Redesigning a nanobody against a bacterial cupin

Our target is Cupin, from Kibdelosporangium aridum.

Target sequence: MIVVENARMAETPNAVLASLATPSLGSKDLSTWRVSMQEGAQGPVHAIDREQVWVTLAGTVEFIADGSAKLVRTGQAAILPAGEVRQVRVVDGPVEALVCMSVGGFASVPGSDARHPLPWAE

Starting binder, a nanobody, with each chain numbered straight through from its first residue: QVQLQESGGGLVQAGGSLRLSCAASGNINSSMTMGWYRQAPGKEREFVAGIEDGKTYPADSVKGRFTISRDNAKNTVYLQMNSLKPEDTAVYYCAAIDLKKWIQYWGQGTQVTVSS

Predicted starting complex, target first:
């Protein structure tokens, strides 16, 4: 068994991401990272080609998918199906969340077949 | 650092046509995905059509009726809307997505109203 001593940090305009256990850090099957988002932050509309599990550790986010919006409050988890177009936004920040998925996932914008890497998952 | 301004909305009869424009300024480039979204009263915002690297991706609900295009010289994206139906009534938003930086920019929206 491996203890990952230090998270690999990344930033986007809307989040700080801490890679916890990913292939580059020694995992084989799962990628896990922590997401920190401030009040008012929102991510882009996108899809991922792997199922993701989002666990809210602090604050509340809303996921918007296919005409529906659902809150994910502290202590709750969201199952984000592979291929589903979604967007996350903070509704009660600051937010801390844990995200996991199987290794090798890529992001896309609605309708596009172009694949974009997820550096924090690698 | 990307600003998006929509224009061309208005009132139109069912079966009619409208052309929406979205002027982009700032650090925009041709490889960013540009797109149109809409939000009808009481509903969540939904994807309408996108363009990335010259390829177009209309949503199934508008395929055959709406056409997205881009003029890279003007940094402008267009949505040609034909055979409009009352259910197309919504605020239409332009968006630019950069999945390398993991950010999306939105315009302020333009109202399209299709009367029966």
């Amino acid at each position: 068994m491996i203890v990952v001593e230090n998270a690999r940090m990344a930033e986007t305009p809307n989040a700080v991401l801490a890679s916890l256990a990913t292939p580059s850090l020694g995992s084989k099957d799962l990628s896990t990272w922590r997401v920190s988002m401030q009040e008012g932050a929102q991510g882009p509309v996108h899809a991922i080609d792997r199922e993701q599990v989002w666990v809210t550790l602090a604050g509340t986010v809303e996921f918007i998918a296919d005409g529906s919006a659902k809150l994910v409050r502290t202590g709750q988890a969201a199952i984000l199906p592979a291929g589903e177009v979604r967007q996350v936004r903070v509704v009660d920040g600051p937010v801390e969340a844990l995200v996991c998925m199987s290794v090798g996932g890529f992001a896309s914008v609605p309708g596009s077949d172009a694949r974009h890497p997820l550096p924090w998952a690698e | 650092q990307v600003q998006l301004q929509e224009s061309g909305g208005g009132l139109v009869q069912a079966g009619g046509s409208l052309r929406l424009s979205c002027a982009a300024s700032g650090n925009i480039n041709s490889s960013m995905t540009m797109g149109w979204y809409r939000q009808a009263p009481g509903k969540e915002r939904e994807f309408v059509a996108g363009i990335e690297d010259g390829k177009t991706y209309p949503a199934d609900s508008v395929k055959g009726r709406f056409t997205i295009s881009r003029d890279n010289a003007k940094n402008t994206v267009y949505l040609q809307m034909n055979s409009l139906k009352p259910e197309d009534t919504a605020v239409y938003y332009c968006a630019a997505i950069d999945l390398k930086k993991w950010i999306q920019y939105w315009g302020q929206g333009t109202q399209v109203t299709v009367s029966s």

Everything you will hear about structure and binding was computed, not measured: the complexes are models, and the outcomes are estimates drawn from predicted interface scores.

We begin in CDR3, the binder's third variable loop, with a double swap, K101M/Q104M. It scores level with the starting design, so the template stays as it is. In the template, K101 only grazes the target's T12 and P13, while Q104 lies against P44 and V45 and its side chain hydrogen-bonds to the backbone of V45. M101 settles more firmly on P13. M104 keeps P44 and V45 but cannot replace the hydrogen bond, because its side chain has no suitable polar group. Perhaps the added greasy contact offsets the lost polar one; with two swaps made together, we can't separate their effects.

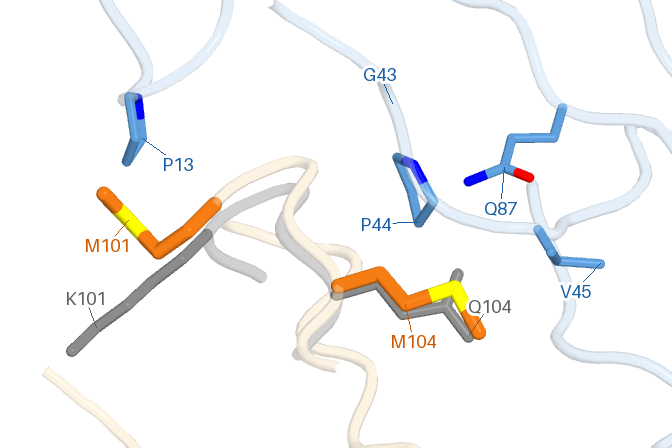
K101M/Q104M in close-up, with the old side chains in gray, the new ones in orange, and the target's P13, G43, P44, V45 and Q87 in blue. In every panel, a dashed line is a polar contact in that particular model; the text counts only contacts that most of the models share.

The next variant is Y57R/L99M, one swap in CDR2 and one in CDR3. It scores above the template and becomes the new one. Y57 sits against the target's G111 and S112. R57 still touches G111 and adds a salt bridge to D113, a sensible match of positive to negative charge. In CDR3, L99 touches P44, A107, S108, V109 and H116; M99 keeps P44, V109 and H116. Elsewhere, the binder's E52 loses its hydrogen bond to H116. The salt bridge is the likeliest source of the gain, but that is an inference, since L99M came along with it.

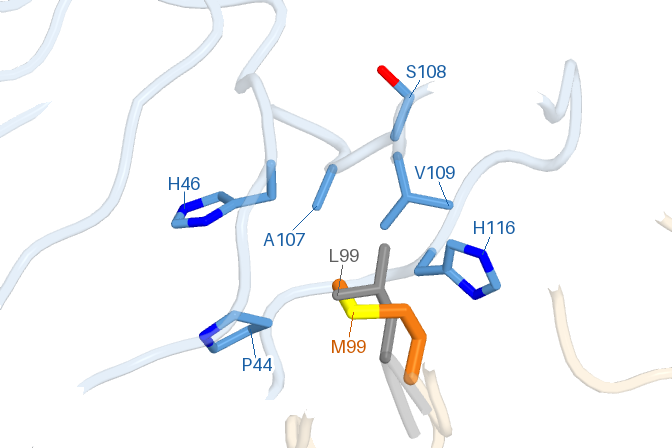
L99M in close-up, with the target's P44, H46, A107, S108, V109 and H116.

Now a single swap, K101R, back in CDR3. There is no real change in score, and the template stands. R101 rests on P13, where K101 made only a glancing contact. Away from the swap, the binder's framework residue E44 loses a salt bridge to the target's R89. Lysine and arginine are both long and positively charged, which probably explains why so little happens.

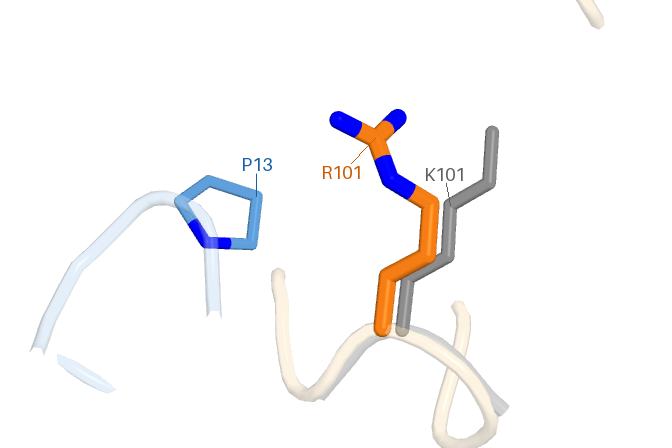
K101R in close-up, with the target's P13.

Staying with positive charges, we try R57K in CDR2. This one is predicted to be harmless, neither better nor worse, and R57 remains in the template. The modelled contacts agree: K57 still touches the target's G111 and still forms the salt bridge with D113. What seems to count here is the positive charge, more than the exact group carrying it.

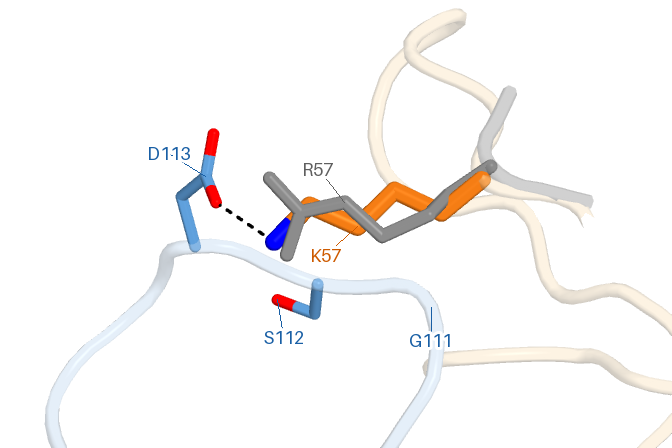
R57K in close-up, with the target's G111, S112 and D113.

Two CDR3 swaps come next, I97V/Q104L. The variant is predicted to be very harmful, scoring far below the template, which we keep. I97 touches the target's V109, and the shorter V97 only brushes it and P44. L104 keeps its contacts with P44 and V45 but gives up the hydrogen bond to the backbone of V45, and the framework residue W106 comes away from V45 too. Losing a polar contact may hurt, yet Q104M lost the same bond at no visible cost in its own pairing. The contacts therefore don't fully explain so large a drop, and the blame can't yet be assigned.

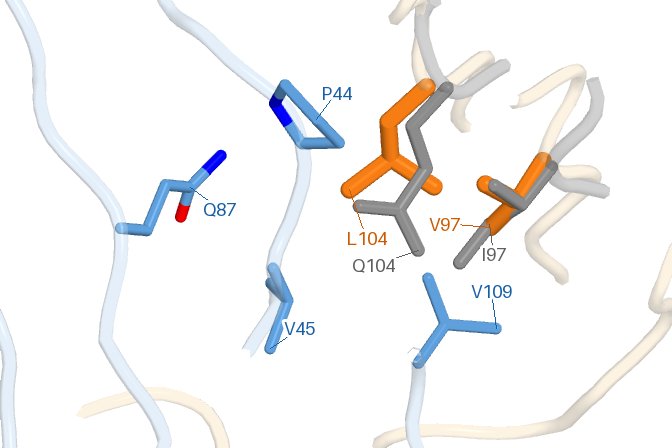
I97V/Q104L in close-up, with the target's P44, V45, Q87 and V109.

I97V returns, this time with a CDR2 partner: G50T/I97V. The score is about equal to the template's, so nothing is carried forward. Here V97 does hold its contact with V109. G50 barely meets the target's G111, whereas T50 touches it and its side chain hydrogen-bonds to the backbone there. Against that, T33 loses V109, Y37 loses V45 and E44 loses A69. A plausible reading is that gains and losses cancel. The result also makes I97V a less likely culprit in the previous variant, and turns suspicion towards Q104L.

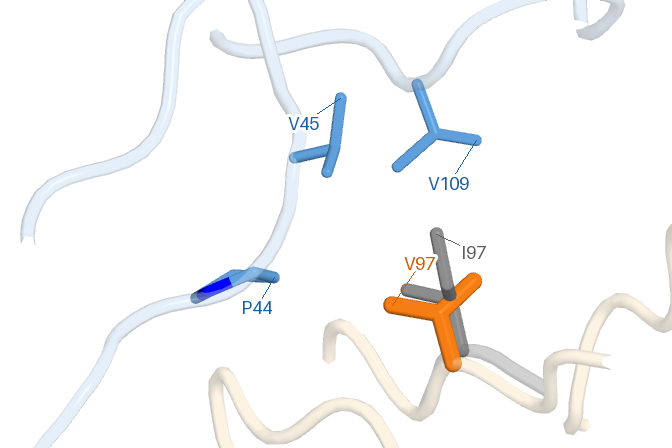
I97V in close-up, with the target's P44, V45 and V109.

Next, a triple swap: R57G/W102I/Q104V. It falls far below the template, which is unchanged. In the template, R57 touches G111 and pairs with D113; Q104 holds P44 and V45; and W102, in CDR3, reaches T12, P44, H46, A107, L118 and W120. For the variant, the modelling gives no trustworthy placement of the binder, so we can't say what the new side chains touch. Glycine has no charge to offer D113, and isoleucine lacks tryptophan's broad aromatic surface. Either could matter, and three swaps at once leave the question open.

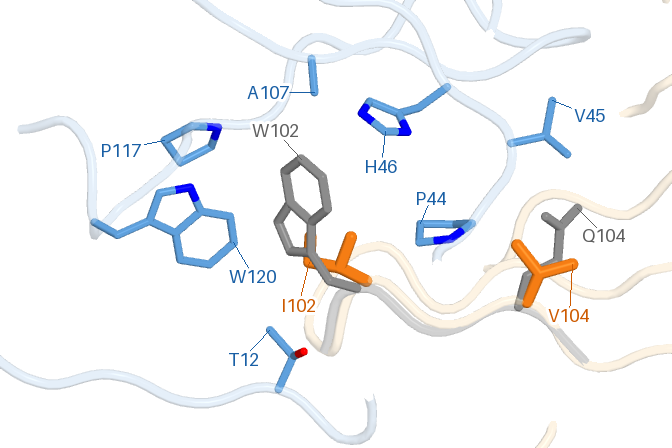
W102I/Q104V in close-up, laid onto the earlier design's pose, with the target's T12, P44, V45, H46, A107, P117 and W120.

Another triple swap follows, T33I/E52H/I103V, with one change in each variable loop. It is predicted to strengthen binding, and it becomes the template. In CDR1, T33 touches the target's V109; I33 touches V109 and S112. In CDR2, E52 hydrogen-bonds to S112; H52 keeps that bond and also rests against S112. In CDR3, I103 sits on P13, and the smaller V103 makes a fainter contact with P13 and N14. The backbone of W102 also gains a hydrogen bond to N14, while E44 loses A69 and its salt bridge with R89. Fuller contact around S112 may be what helps, though no single swap can claim the credit.

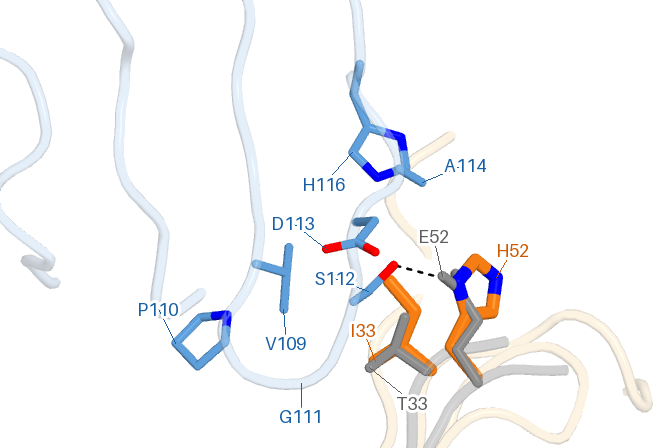
T33I/E52H in close-up, with the target's V109, P110, G111, S112, D113, A114 and H116.

We return to position 97 with a single swap, I97T. The variant scores above the template and replaces it. The contacts offer little explanation: both I97 and T97 touch the target's V109, and the only other listed change is a loss, as K101 moves off P13. Threonine is smaller and more polar than isoleucine, but nothing in the modelled interface shows why that should help.

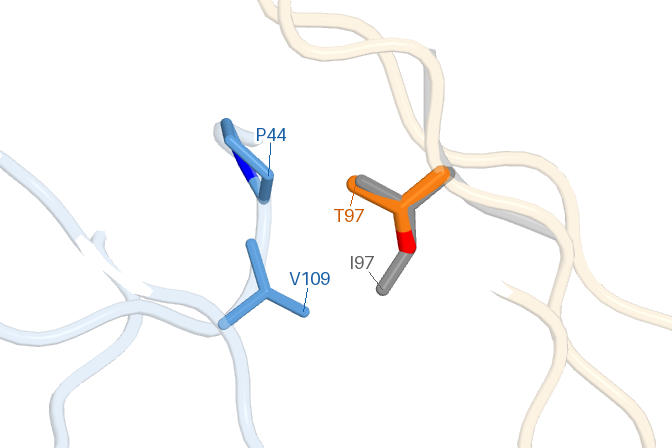
I97T in close-up, with the target's P44 and V109.

Now G50E/R57G/V103L, two swaps in CDR2 and one in CDR3. Predicted binding is weaker, and the template holds. E50 gains contacts with G111 and S112 and a hydrogen bond to the backbone of S112. L103 stays on P13, as V103 did. But G57 barely reaches G111 and loses the salt bridge with D113, while I33 and H52 both let go of S112 and T97 lets go of V109. One likely problem is charge: the variant removes a positive side chain and adds a negative one close to the target's D113.

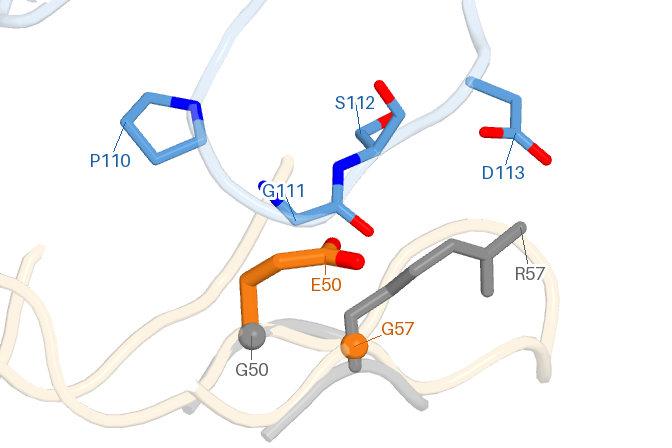
G50E/R57G in close-up, with the target's P110, G111, S112 and D113.

Two of those swaps come back with a different partner in R57G/T97I/V103L. This too scores below the template, which we keep. I97 touches V109 just as T97 does, and L103 still sits on P13. G57 again loses the salt bridge with D113. W102 loses T12 and its backbone hydrogen bond to N14. The missing charge at position 57 is a reasonable suspect, but T97I also undoes a swap that helped by itself.

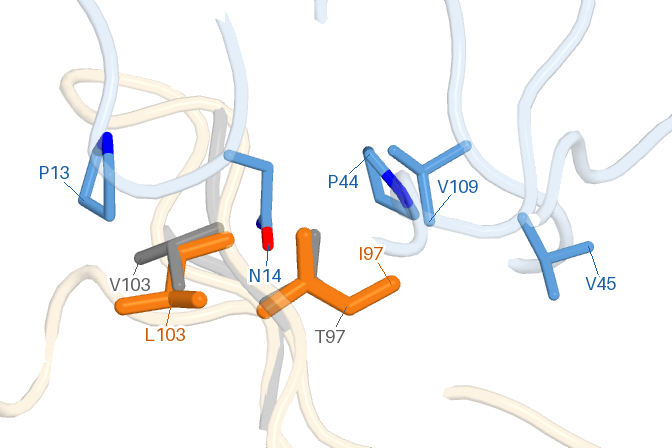
T97I/V103L in close-up, with the target's P13, N14, P44, V45 and V109.

The next triple is G50S/H52Y/W102I. It is predicted to be very harmful, and the template is untouched. Once more the model gives no dependable pose, so the new contacts can't be read. What we do know is what was at stake: H52's hydrogen bond to S112, and W102's wide set of contacts from T12 to W120. Isoleucine has less surface and no aromatic ring, which may be a poor trade at position 102, though the two CDR2 swaps could share the blame.

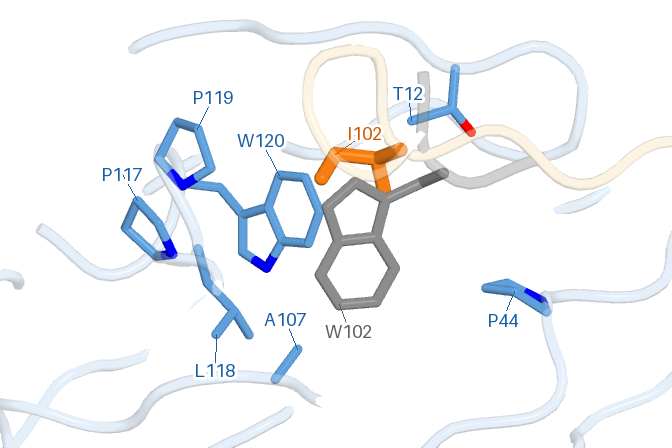
W102I in close-up, with the target's T12, P44, A107, P117, L118, P119 and W120.

With G50P/T97I we change CDR2 and CDR3 together. The score drops far below the template, which remains. Locally the contacts look respectable: P50 touches G111, and I97 touches both P44 and V109. Yet I33 and H52 both lose S112. Proline is much more rigid than glycine, so it may disturb the CDR2 loop, but the listed contacts hardly account for the size of the fall.

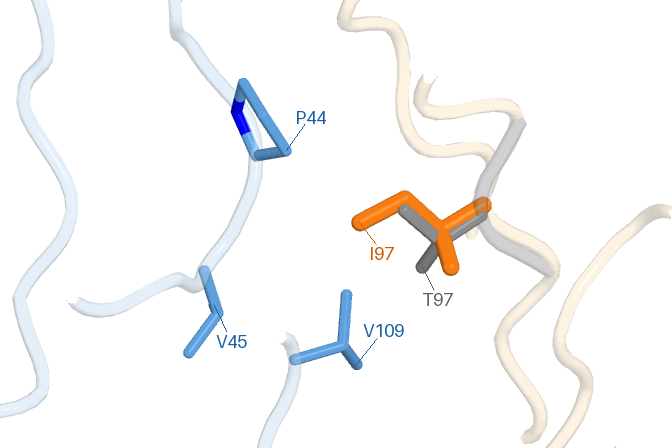
T97I in close-up, with the target's P44, V45 and V109.

Next is R57K/W102G. The modelled interaction gets much weaker, and we keep the template. K57 stays on G111 but this time loses the salt bridge with D113. G102 merely brushes P13 and N14, where W102 had touched six target residues, and M99 loses P44. Since R57K alone was harmless in an earlier template, the larger share of the damage probably comes from deleting the tryptophan side chain.

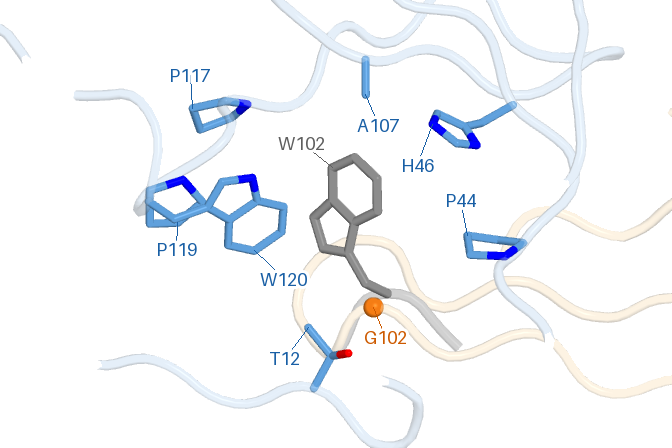
W102G in close-up, with the target's T12, P44, H46, A107, P117, P119 and W120.

A gentler test of the same position is W102H, on its own. It still scores below the template, so W102 stays. H102 keeps T12, P44, H46 and W120, along with the backbone hydrogen bond to N14, but loses A107 and L118. Histidine is aromatic too, but smaller and more polar, and it probably covers less of this greasy patch.

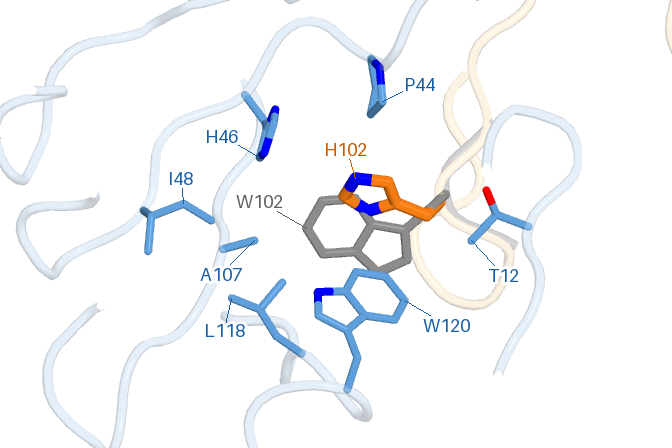
W102H in close-up, with the target's T12, P44, H46, I48, A107, L118 and W120.

Finally, I33S, alone in CDR1. It is predicted to weaken binding, and the template stands. S33 still touches V109 but loses S112, while M99 picks up H46. Serine is small and polar, so it likely gives V109 less greasy surface than isoleucine does.

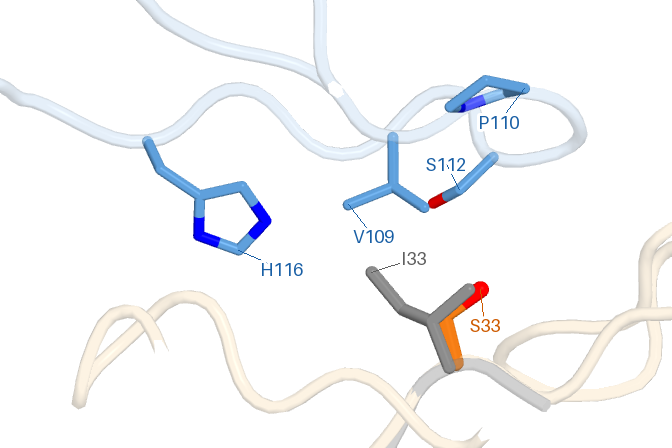
I33S in close-up, with the target's V109, P110, S112 and H116.

The overall best is therefore the template set by I97T. It carries T33I, E52H, Y57R, I97T, L99M and I103V, and it scores far above the starting design, with a confidently predicted interface.

Final binder: QVQLQESGGGLVQAGGSLRLSCAASGNINSSMIMGWYRQAPGKEREFVAGIHDGKTRPADSVKGRFTISRDNAKNTVYLQMNSLKPEDTAVYYCAATDMKKWVQYWGQGTQVTVSS

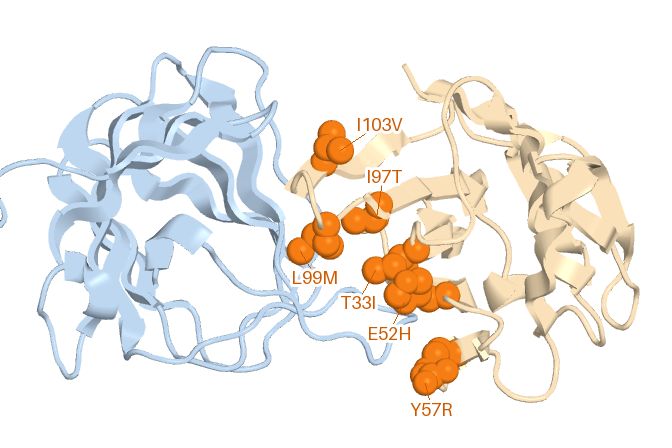
The whole final complex, with the target in pale blue, the binder in pale orange, and the side chains that differ from the start as orange spheres.

So what does this target want from a binder? The predictions favor, above all, a large aromatic at position 102, facing T12, P44, H46, A107, L118 and W120. Histidine alone fell short there, and isoleucine and glycine appeared only in variants that did far worse. At 57 they favor a positive charge near D113: lysine alone matched arginine, while glycine lost every time, though always in company. At 33, facing V109 and S112, isoleucine beats serine. At 97, threonine beats isoleucine, for reasons the contacts don't reveal.

Other lessons are softer. Q104 is worth keeping for its bond to V45: methionine was tolerated in one pairing, but leucine and valine sat in variants that failed badly. H52 and M99 arrived in winning combinations and were never tested alone. Position 101, beside P13, is forgiving. At G50, threonine was tolerated in one pairing, while glutamate, serine and proline appeared only in losing combinations. The advice, then, is to protect the tryptophan, keep a positive charge facing D113, and be wary of giving up either one for new contacts elsewhere.